# Antibody replacements against an acyl-CoA thioesterase

Our target is an acyl-CoA thioesterase from Halobacteriales.

Target sequence: MEEIFENRVRFAETDMQGIVFYGNYLTYQDETVSEYLRRIGYGYATMEAADWDVHVVGVDLDYRGQATFGDVVGNAIRVTAIGDASITYEYAAHRKPETDDEEPELLAEGTLTHVAVDAATGSPTTVPEGFREAVAGFQEEAPDR

Starting antibody, HC then LC, each numbered sequentially along its own chain: VH: EVKLVESEGGLVQPGSSMKFSCTASGFTFGNHVMAWVRQVPGKGLEWVANIYGNGERKDYLDSLKSRFIISRDNAKNILYLQMSSLKSEDTATYYCARLSKGGAMDYWGQGTTLTVSS VL: DIVMTQSQKFMSTSVGDRVSVTCKASQNINDDVAWYQQKPGQSPKALIYSASTRYSGVPDRFTGSGSGTDFTLTINNVQSEDLAYFCQQDYTKHLTFGGGTKLEIK

The predicted pose of the binder on its target:
Amino acid sequence: MEEIFENRVRFAETDMQGIVFYGNYLTYQDETVSEYLRRIGYGYATMEAADWDVHVVGVDLDYRGQATFGDVVGNAIRVTAIGDASITYEYAAHRKPETDDEEPELLAEGTLTHVAVDAATGSPTTVPEGFREAVAGFQEEAPDR
Amino acid sequence: EVKLVESEGGLVQPGSSMKFSCTASGFTFGNHVMAWVRQVPGKGLEWVANIYGNGERKDYLDSLKSRFIISRDNAKNILYLQMSSLKSEDTATYYCARLSKGGAMDYWGQGTTLTVSS
Amino acid sequence: DIVMTQSQKFMSTSVGDRVSVTCKASQNINDDVAWYQQKPGQSPKALIYSASTRYSGVPDRFTGSGSGTDFTLTINNVQSEDLAYFCQQDYTKHLTFGGGTKLEIK
């Protein structure tokens, strides 16, 4: 799973012990999926002009470790499945080591689900073939159809 | 009301040790990151160290971490700075400070002066 | 470490003026900047955090702006007790301050 987005933990994102408040991983995931979509040619500007859009319909996150103020977080995401109107992603966040002889530490992992919607009506619509092709062309492992 | 009161300063010789305390009142002490900041006469402010709420996490200015130890006693609401192997360049006014959620130091003590001179 | 540069060490002004104090970071620090005021014989007082947000009780004559590397504190209606202003970054855990800007009131 390829790193898509990197962030440095800000002081305001941490609790009194200096640990990232768990809800901020939703923000990191959201930024990560936005960057993924931009890289495959489906960023905000493109989608603003499109006849379809995506809406978040589900998020699952499991917290496996802790990051602190000033840590660098590597965020990875990939599409695992594309149904008729659904797009399922898997996400992982790791704390990047300060030295070459350390391994990244898993902080959080989970899934995100989008539904494709008609931009005018808001009703579910078929995920466009262009999007499916862009995902398959970008990722090393193609998603399940 | 938030209050931070540093212990009395002093004049010491190079190589000496010194310990400052800061008594906190008017807030839940254990819920805040606390800091020491120093101000050298005629120069700007220099951050010394942070200590997090439960006292387990600490961050130091790299040049000081071999000689300075920040600590806290949450039962007594006291922040400490233990300084050893003092040098003339450690001469400064030392401030106890509380970090706000925004990352700035929203309350400061009145300061206490350390003079290191032979 | 991130160097915070206040290029103007002294600025001449008069009571009632508008002045702008600038601060430049050695790298992009987003909006992770605070501003402090220090009067003679007193400890610093926090004015602004996150580049533009005033602390409670801080007069609205103090306005923070900027992002990235260039930051400004604008002081409207300068008063005789307005003396020194410092910026500070909290982008990294090794906190650093600017060298300060003193206002000379004529």

Every structure and every binding outcome I describe here is computed; none of it has been measured.

## HC glycine 53 to proline, lysine 101 to isoleucine, glycine 102 to leucine, glycine 103 to leucine

The first candidate carries four HC replacements. Gly53, in CDR-H2, shares a backbone-to-backbone hydrogen bond with the target's Met16. The other three sit in CDR-H3: Lys101 brushes the target's Phe11 and Ala12, while Gly102 and Gly103 only graze Phe11.

Under this set, predicted affinity for the target goes down sharply, and the starting antibody remains the running best. The model can no longer place any of the four new residues with confidence. Rigid proline in place of flexible glycine may disturb the backbone at position 53, but with four changes at once we can't assign the blame.

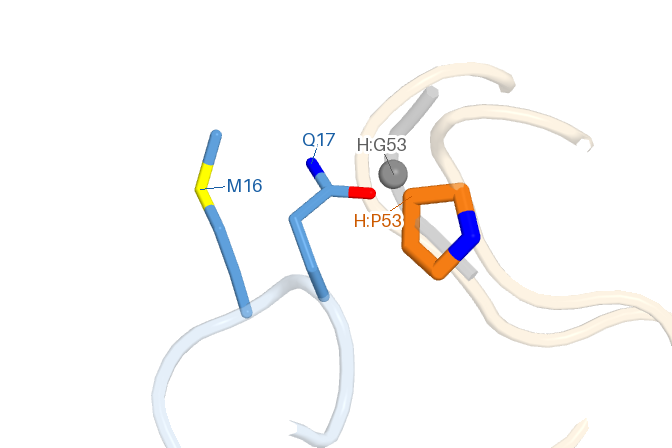
Close-up of HC glycine 53 to proline, with the old residue in gray, the new one in orange and the target's Met16 and Gln17 in blue. Throughout, dashed lines are the polar contacts of just the one model drawn; the discussion ignores those that don't recur across predictions.

## HC valine 33 to tryptophan

Now a single replacement. Val33 lies in CDR-H1, and its small greasy side chain rests against the target's Phe11.

With tryptophan here, the binder is predicted to hold the target far less firmly, so valine stays. The new side chain has no reliable position in the model. Tryptophan is also hydrophobic, so greasiness alone is evidently not enough; the likely problem is its much greater bulk.

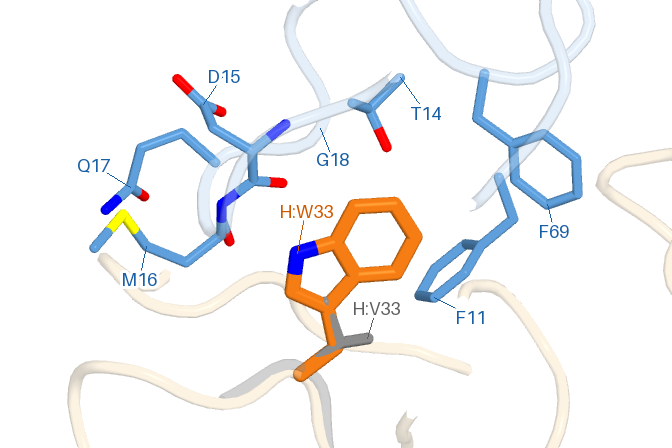
Close-up of HC valine 33 to tryptophan, laid onto the earlier design's pose, with target residues including Phe11, Met16 and Phe69.

## HC asparagine 31 to glutamate

Asn31 is also in CDR-H1, where it sits against the target's Met16. The replacement swaps a neutral polar side chain for a negatively charged one.

Asparagine 31 to glutamate may render the binder, relative to the running best, more potent at binding the target, according to the prediction. This candidate becomes the running best, and Glu31 is carried forward.

Glu31 still rests against Met16. Elsewhere, HC Arg57 picks up a contact with the target's Ile19. Neither observation really explains the predicted gain, so let's leave the cause open.

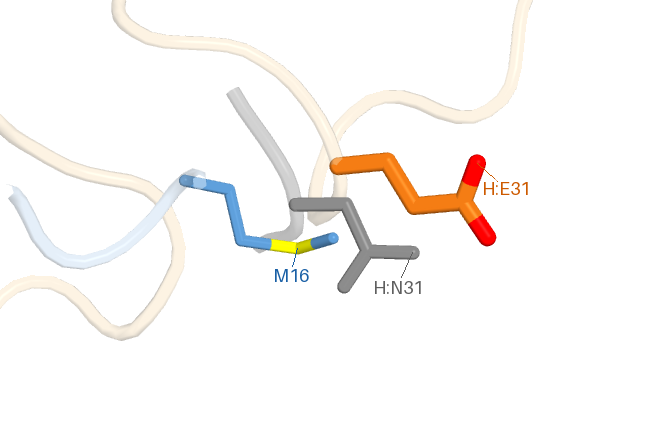
Close-up of HC asparagine 31 to glutamate beside the target's Met16.

## HC lysine 101 to histidine

On the Glu31 background, we return to CDR-H3. Here Lys101 lies against the target's Ala12, and its side chain hydrogen-bonds to the backbone of Thr14.

Where histidine is made, this binder's predicted affinity slips a long way, and Lys101 is kept. Histidine finds no lasting contact with the target. It is shorter than lysine and may simply fail to reach the same partners.

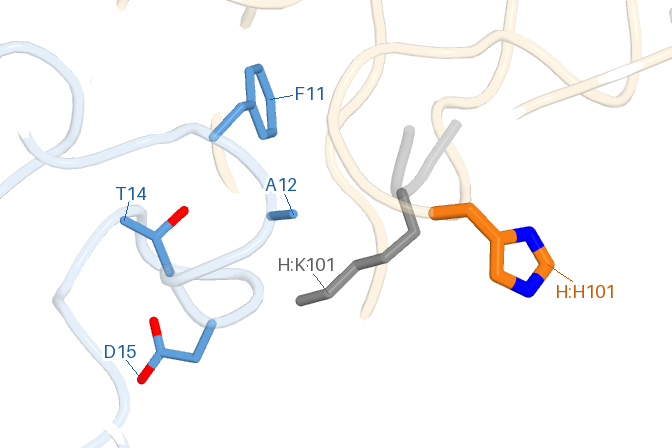
Close-up of HC lysine 101 to histidine, with the target's Phe11, Ala12, Thr14 and Asp15.

## HC arginine 57 to lysine

Arg57 sits in CDR-H2, up against the target's Ile19 and Thr68. Lysine keeps the positive charge, so on paper this is a gentle replacement.

Under arginine 57 to lysine, predicted affinity for the target goes down, again by a large margin. Arg57 stays. The model gives Lys57 no dependable placement. Since the charge is the same in both, the inference is that arginine's broader, flatter end group matters here.

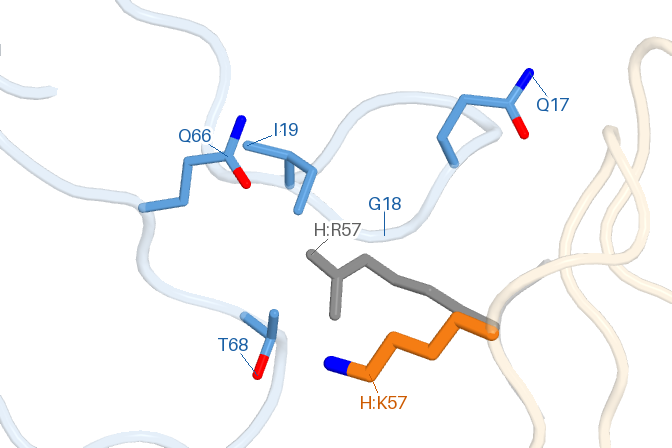
Close-up of HC arginine 57 to lysine, laid onto the earlier design's pose, with the target's Gln17, Gly18, Ile19, Gln66 and Thr68.

## HC glutamate 31 to arginine, serine 100 to histidine; LC aspartate 90 to glycine, tyrosine 91 to threonine

This candidate changes both chains. HC Glu31 rests on the target's Met16, and HC Ser100 just reaches Phe11. In CDR-L3, LC Asp90 lightly touches Phe11 and Phe69, while the ring of LC Tyr91 lies against the target's Arg8.

With these four replacements, the binder is predicted to hold the target much less firmly, and none is kept. All four new residues lose a confident position. Threonine has no aromatic ring to set against Arg8, which may contribute, but the four effects can't be separated.

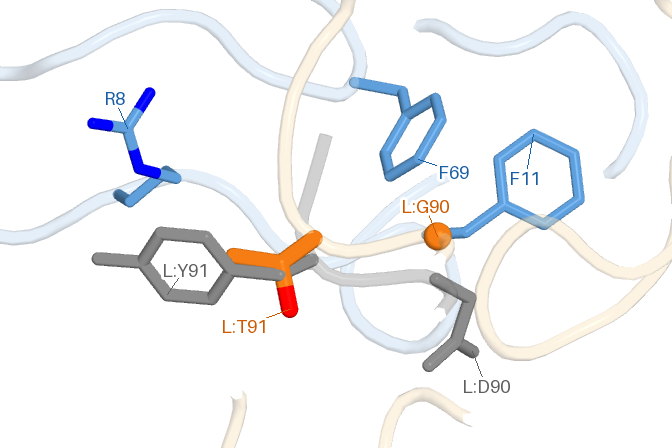
Close-up of LC tyrosine 91 to threonine and aspartate 90 to glycine, with the target's Arg8, Phe11 and Phe69.

## LC aspartate 90 to isoleucine

The same LC position now changes alone. Asp90 is charged, yet its light contacts are with two aromatic target residues, Phe11 and Phe69.

Aspartate 90 to isoleucine may render the binder, relative to the running best, more potent at binding the target, the model predicts. So the running best now holds HC Glu31 and LC Ile90.

Ile90 touches the same two phenylalanines, just as lightly. The contacts don't grow, but their character changes: a hydrophobic side chain probably suits that greasy pair better than a charged one.

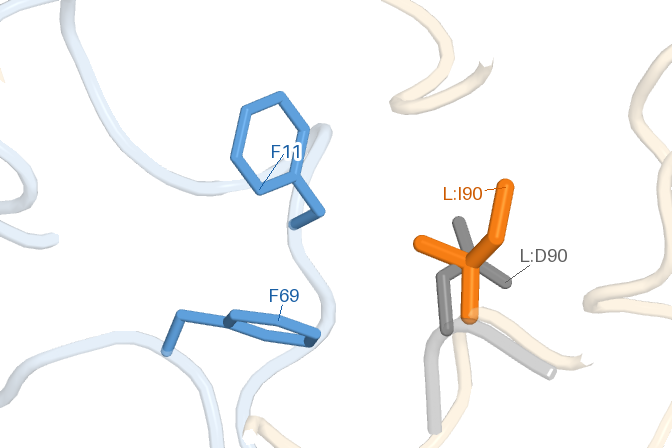
Close-up of LC aspartate 90 to isoleucine between the target's Phe11 and Phe69.

## HC tyrosine 52 to serine, serine 100 to tyrosine, lysine 101 to asparagine; LC aspartate 32 to proline

Four more together. HC Tyr52, in CDR-H2, spreads over the target's Met16, Gln17 and Gly18. HC Ser100 and Lys101 make only slight contacts around Phe11, with Lys101 also reaching Ala12. LC Asp32, in CDR-L1, forms a salt bridge with the target's Arg10.

Where these replacements are made, this binder's predicted affinity slips badly, and all four are dropped. None of the new residues settles reliably. Serine lacks tyrosine's large ring, and proline lacks the negative charge that pairs with Arg10. Either loss could hurt; this candidate can't tell us which does.

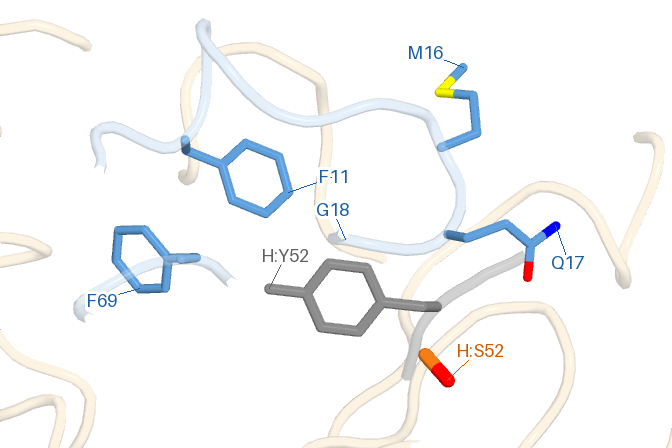
Close-up of HC tyrosine 52 to serine, with the target's Phe11, Met16, Gln17, Gly18 and Phe69.

## HC glutamate 31 to tyrosine, tyrosine 52 to histidine, arginine 57 to glycine; LC leucine 95 to isoleucine

Another mixed set. HC Glu31 sits on Met16, HC Tyr52 covers Met16, Gln17 and Gly18, and HC Arg57 lies against Thr68. In CDR-L3, LC Leu95 presses on the target's Phe69.

Under this combination, predicted affinity for the target goes down steeply, so the running best is unchanged. Once more, the new residues have no trustworthy placement. Glycine removes the whole arginine side chain, a plausible cost, but the share owed to each replacement stays unknown.

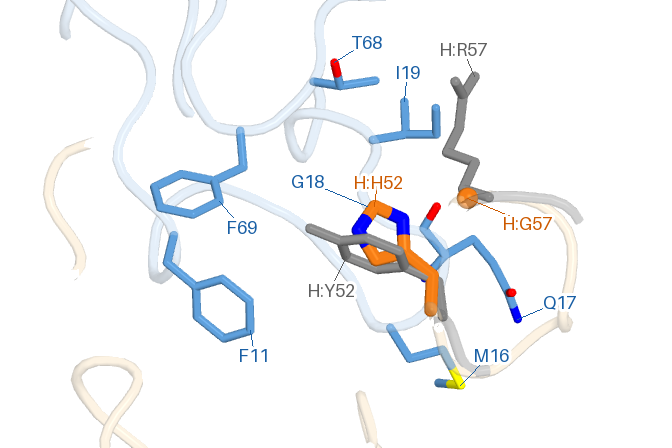
Close-up of HC tyrosine 52 to histidine and arginine 57 to glycine, laid onto the earlier design's pose, with target residues including Met16, Gln17 and Thr68.

## HC glycine 30 to serine

A quiet spot in CDR-H1. Gly30 sits at the edge of the interface and makes only a glancing contact with the target's Met16.

With glycine 30 to serine, the binder is predicted to hold the target just as firmly. There is no gain, so glycine stays in the running best. Ser30 has the same slight contact with Met16, and a small side chain at the margin probably has little to act on.

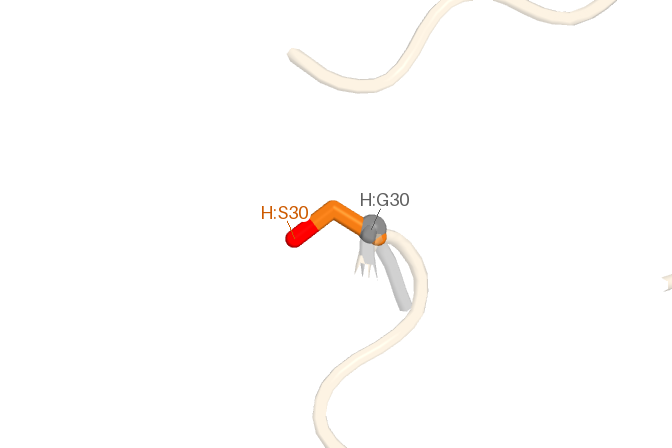
Close-up of HC glycine 30 to serine, where no target residue is close enough to be drawn.

## HC lysine 101 to histidine, with LC isoleucine 90 present

We've met this replacement before, but the background now includes LC Ile90. In this model, Lys101 only skims the target's Phe11 and Ala12.

Lysine 101 to histidine may render the binder, relative to the running best, equally potent at binding the target, by prediction. The running best keeps its lysine.

This time His101 does find a place: it rests on Ala12, and its side chain hydrogen-bonds to that residue's backbone. The same replacement looked very costly earlier, so its predicted effect seems to depend on context, and the contacts don't settle why.

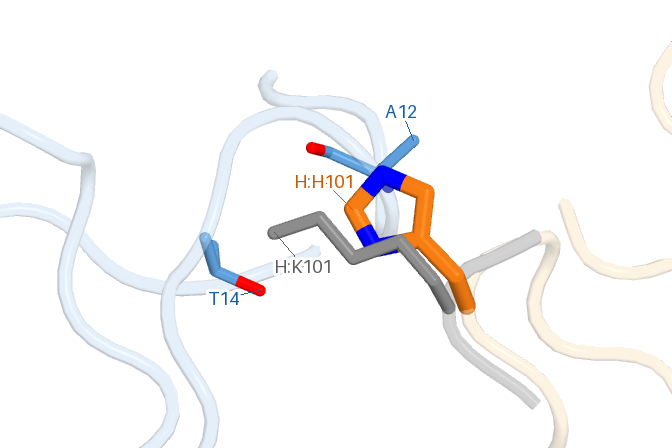
Close-up of HC lysine 101 to histidine, with the target's Ala12 and Thr14.

## HC glycine 53 to leucine

Back to CDR-H2, and to Gly53 on its own. Its contribution is the backbone-to-backbone hydrogen bond with the target's Met16.

Where glycine 53 to leucine is made, this binder's affinity slips far in the prediction, and glycine remains. Leu53 does gain side-chain contact with Met16 and Gln17. In exchange, the Met16 backbone bond goes, HC Tyr52 comes away from Gln17, and HC Asn54 loses both its backbone hydrogen bond to Gln17 and its packing there. The added bulk probably displaces more than it contributes.

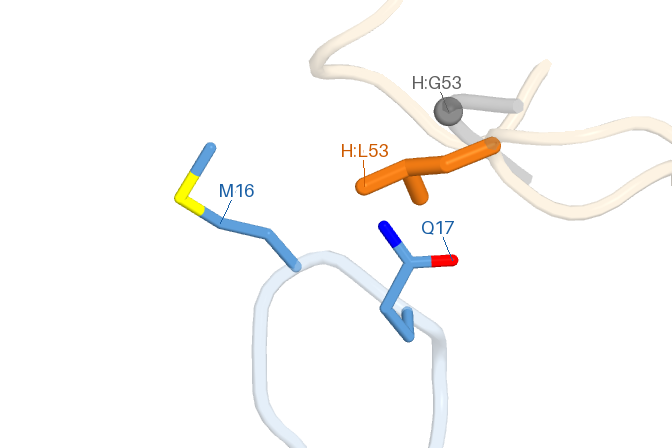
Close-up of HC glycine 53 to leucine beside the target's Met16 and Gln17.

## HC glycine 53 to valine, asparagine 54 to glutamate, lysine 101 to leucine; LC isoleucine 90 to leucine

HC Gly53 has its backbone bond to Met16. Its neighbor Asn54 holds the target's Gln17 through backbone and side-chain hydrogen bonds, plus close packing. HC Lys101 and LC Ile90 make light contacts, the first with Phe11 and Ala12, the second with Phe11 and Phe69.

Under these four replacements, predicted affinity for the target goes down heavily, and none is adopted. Val53 touches Met16 and Gln17 but loses the backbone bond. Glu54 keeps a side-chain hydrogen bond to Gln17 and loses the backbone one. The two leucines touch what their predecessors touched. The lost backbone bonds are the likeliest cause, though the set can't prove it.

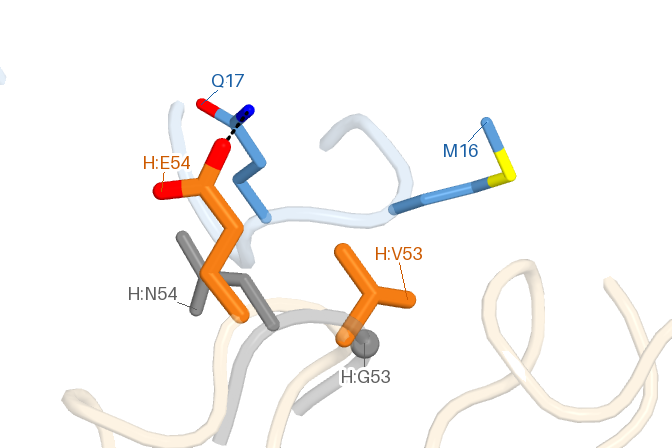
Close-up of HC glycine 53 to valine and asparagine 54 to glutamate, with the target's Met16 and Gln17.

## HC glycine 30 to serine, glycine 102 to tyrosine; LC asparagine 30 to aspartate, aspartate 32 to glutamate

HC Gly30 just meets Met16, and HC Gly102 just meets Phe11. In CDR-L1, LC Asn30 has no steady contact with the target, while LC Asp32 has its salt bridge to Arg10.

With this set, the binder is predicted to hold the target more firmly, and all four replacements join the running best.

Tyr102 now lies against Ala12. LC Asp30 forms a new salt bridge with Arg10, and Glu32 preserves the existing one. More negative charge facing a positive arginine is a reasonable explanation. Serine 30 alone was predicted neutral, so the gain probably comes from the other three, but we can't divide it among them.

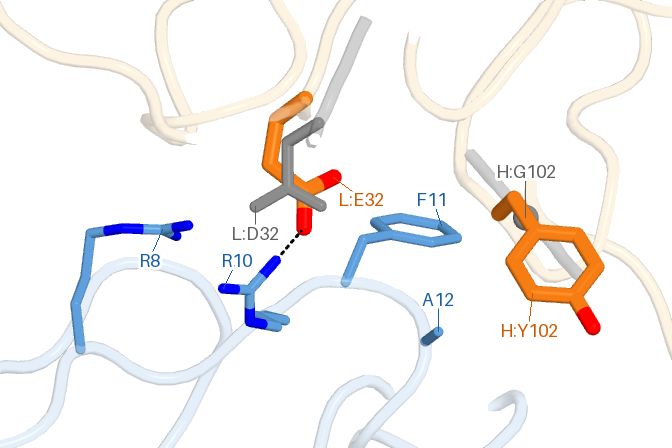
Close-up of HC glycine 102 to tyrosine and LC aspartate 32 to glutamate, with the target's Arg8, Arg10, Phe11 and Ala12.

## The finished binder

That last candidate is the overall best. It carries HC Ser30, Glu31 and Tyr102, and LC Asp30, Glu32 and Ile90. It is predicted to bind far better than the starting antibody, with moderate confidence in the modelled interface.

Final antibody, HC then LC: VH: EVKLVESEGGLVQPGSSMKFSCTASGFTFSEHVMAWVRQVPGKGLEWVANIYGNGERKDYLDSLKSRFIISRDNAKNILYLQMSSLKSEDTATYYCARLSKYGAMDYWGQGTTLTVSS VL: DIVMTQSQKFMSTSVGDRVSVTCKASQNIDDEVAWYQQKPGQSPKALIYSASTRYSGVPDRFTGSGSGTDFTLTINNVQSEDLAYFCQQIYTKHLTFGGGTKLEIK

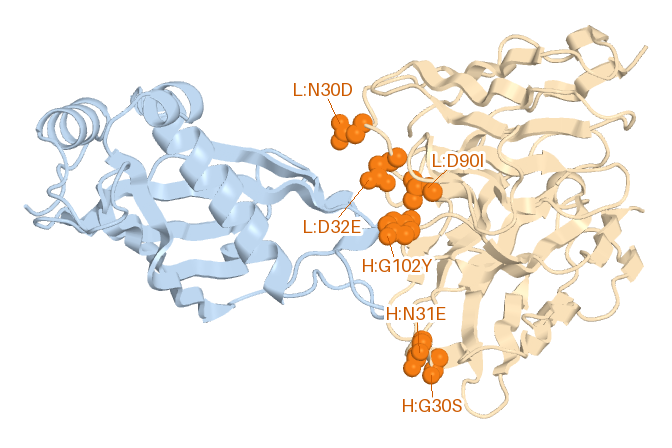
The whole final complex, with the target in pale blue, the binder in pale orange and the side chains that differ from the start as orange spheres.

## What this target wants from a binder

The predictions favor leaving HC CDR-H2 largely alone. Position 53 wants glycine: leucine alone is predicted to be very costly, and proline and valine fare badly within sets. Position 57 wants arginine, since even lysine falls far short. Tyr52 and Asn54 make extensive contacts with the Met16 to Gly18 loop, but they were changed only in company, so their individual worth is less certain.

In CDR-H1, the predictions favor a compact hydrophobic residue at 33, facing Phe11, and warn against tryptophan. Glutamate is favored over asparagine at 31, for reasons the contacts don't reveal. Position 30 tolerates glycine or serine.

In CDR-H3, tyrosine at 102 looks promising against Ala12, though it was tested only in a set. Histidine at 101 is a gamma­ble, given its two different outcomes.

On LC, the predictions favor acidic residues at 30, 31 and 32, all facing Arg10, although the gain from the new acids isn't isolated. Isoleucine at 90 suits Phe11 and Phe69 better than aspartate. Tyr91 against Arg8 and Leu95 against Phe69 are sensible to keep, but their replacements were never tested alone.

Above all, be wary of bulk where the backbone does the holding: new side-chain contacts may not repay the bonds they cost.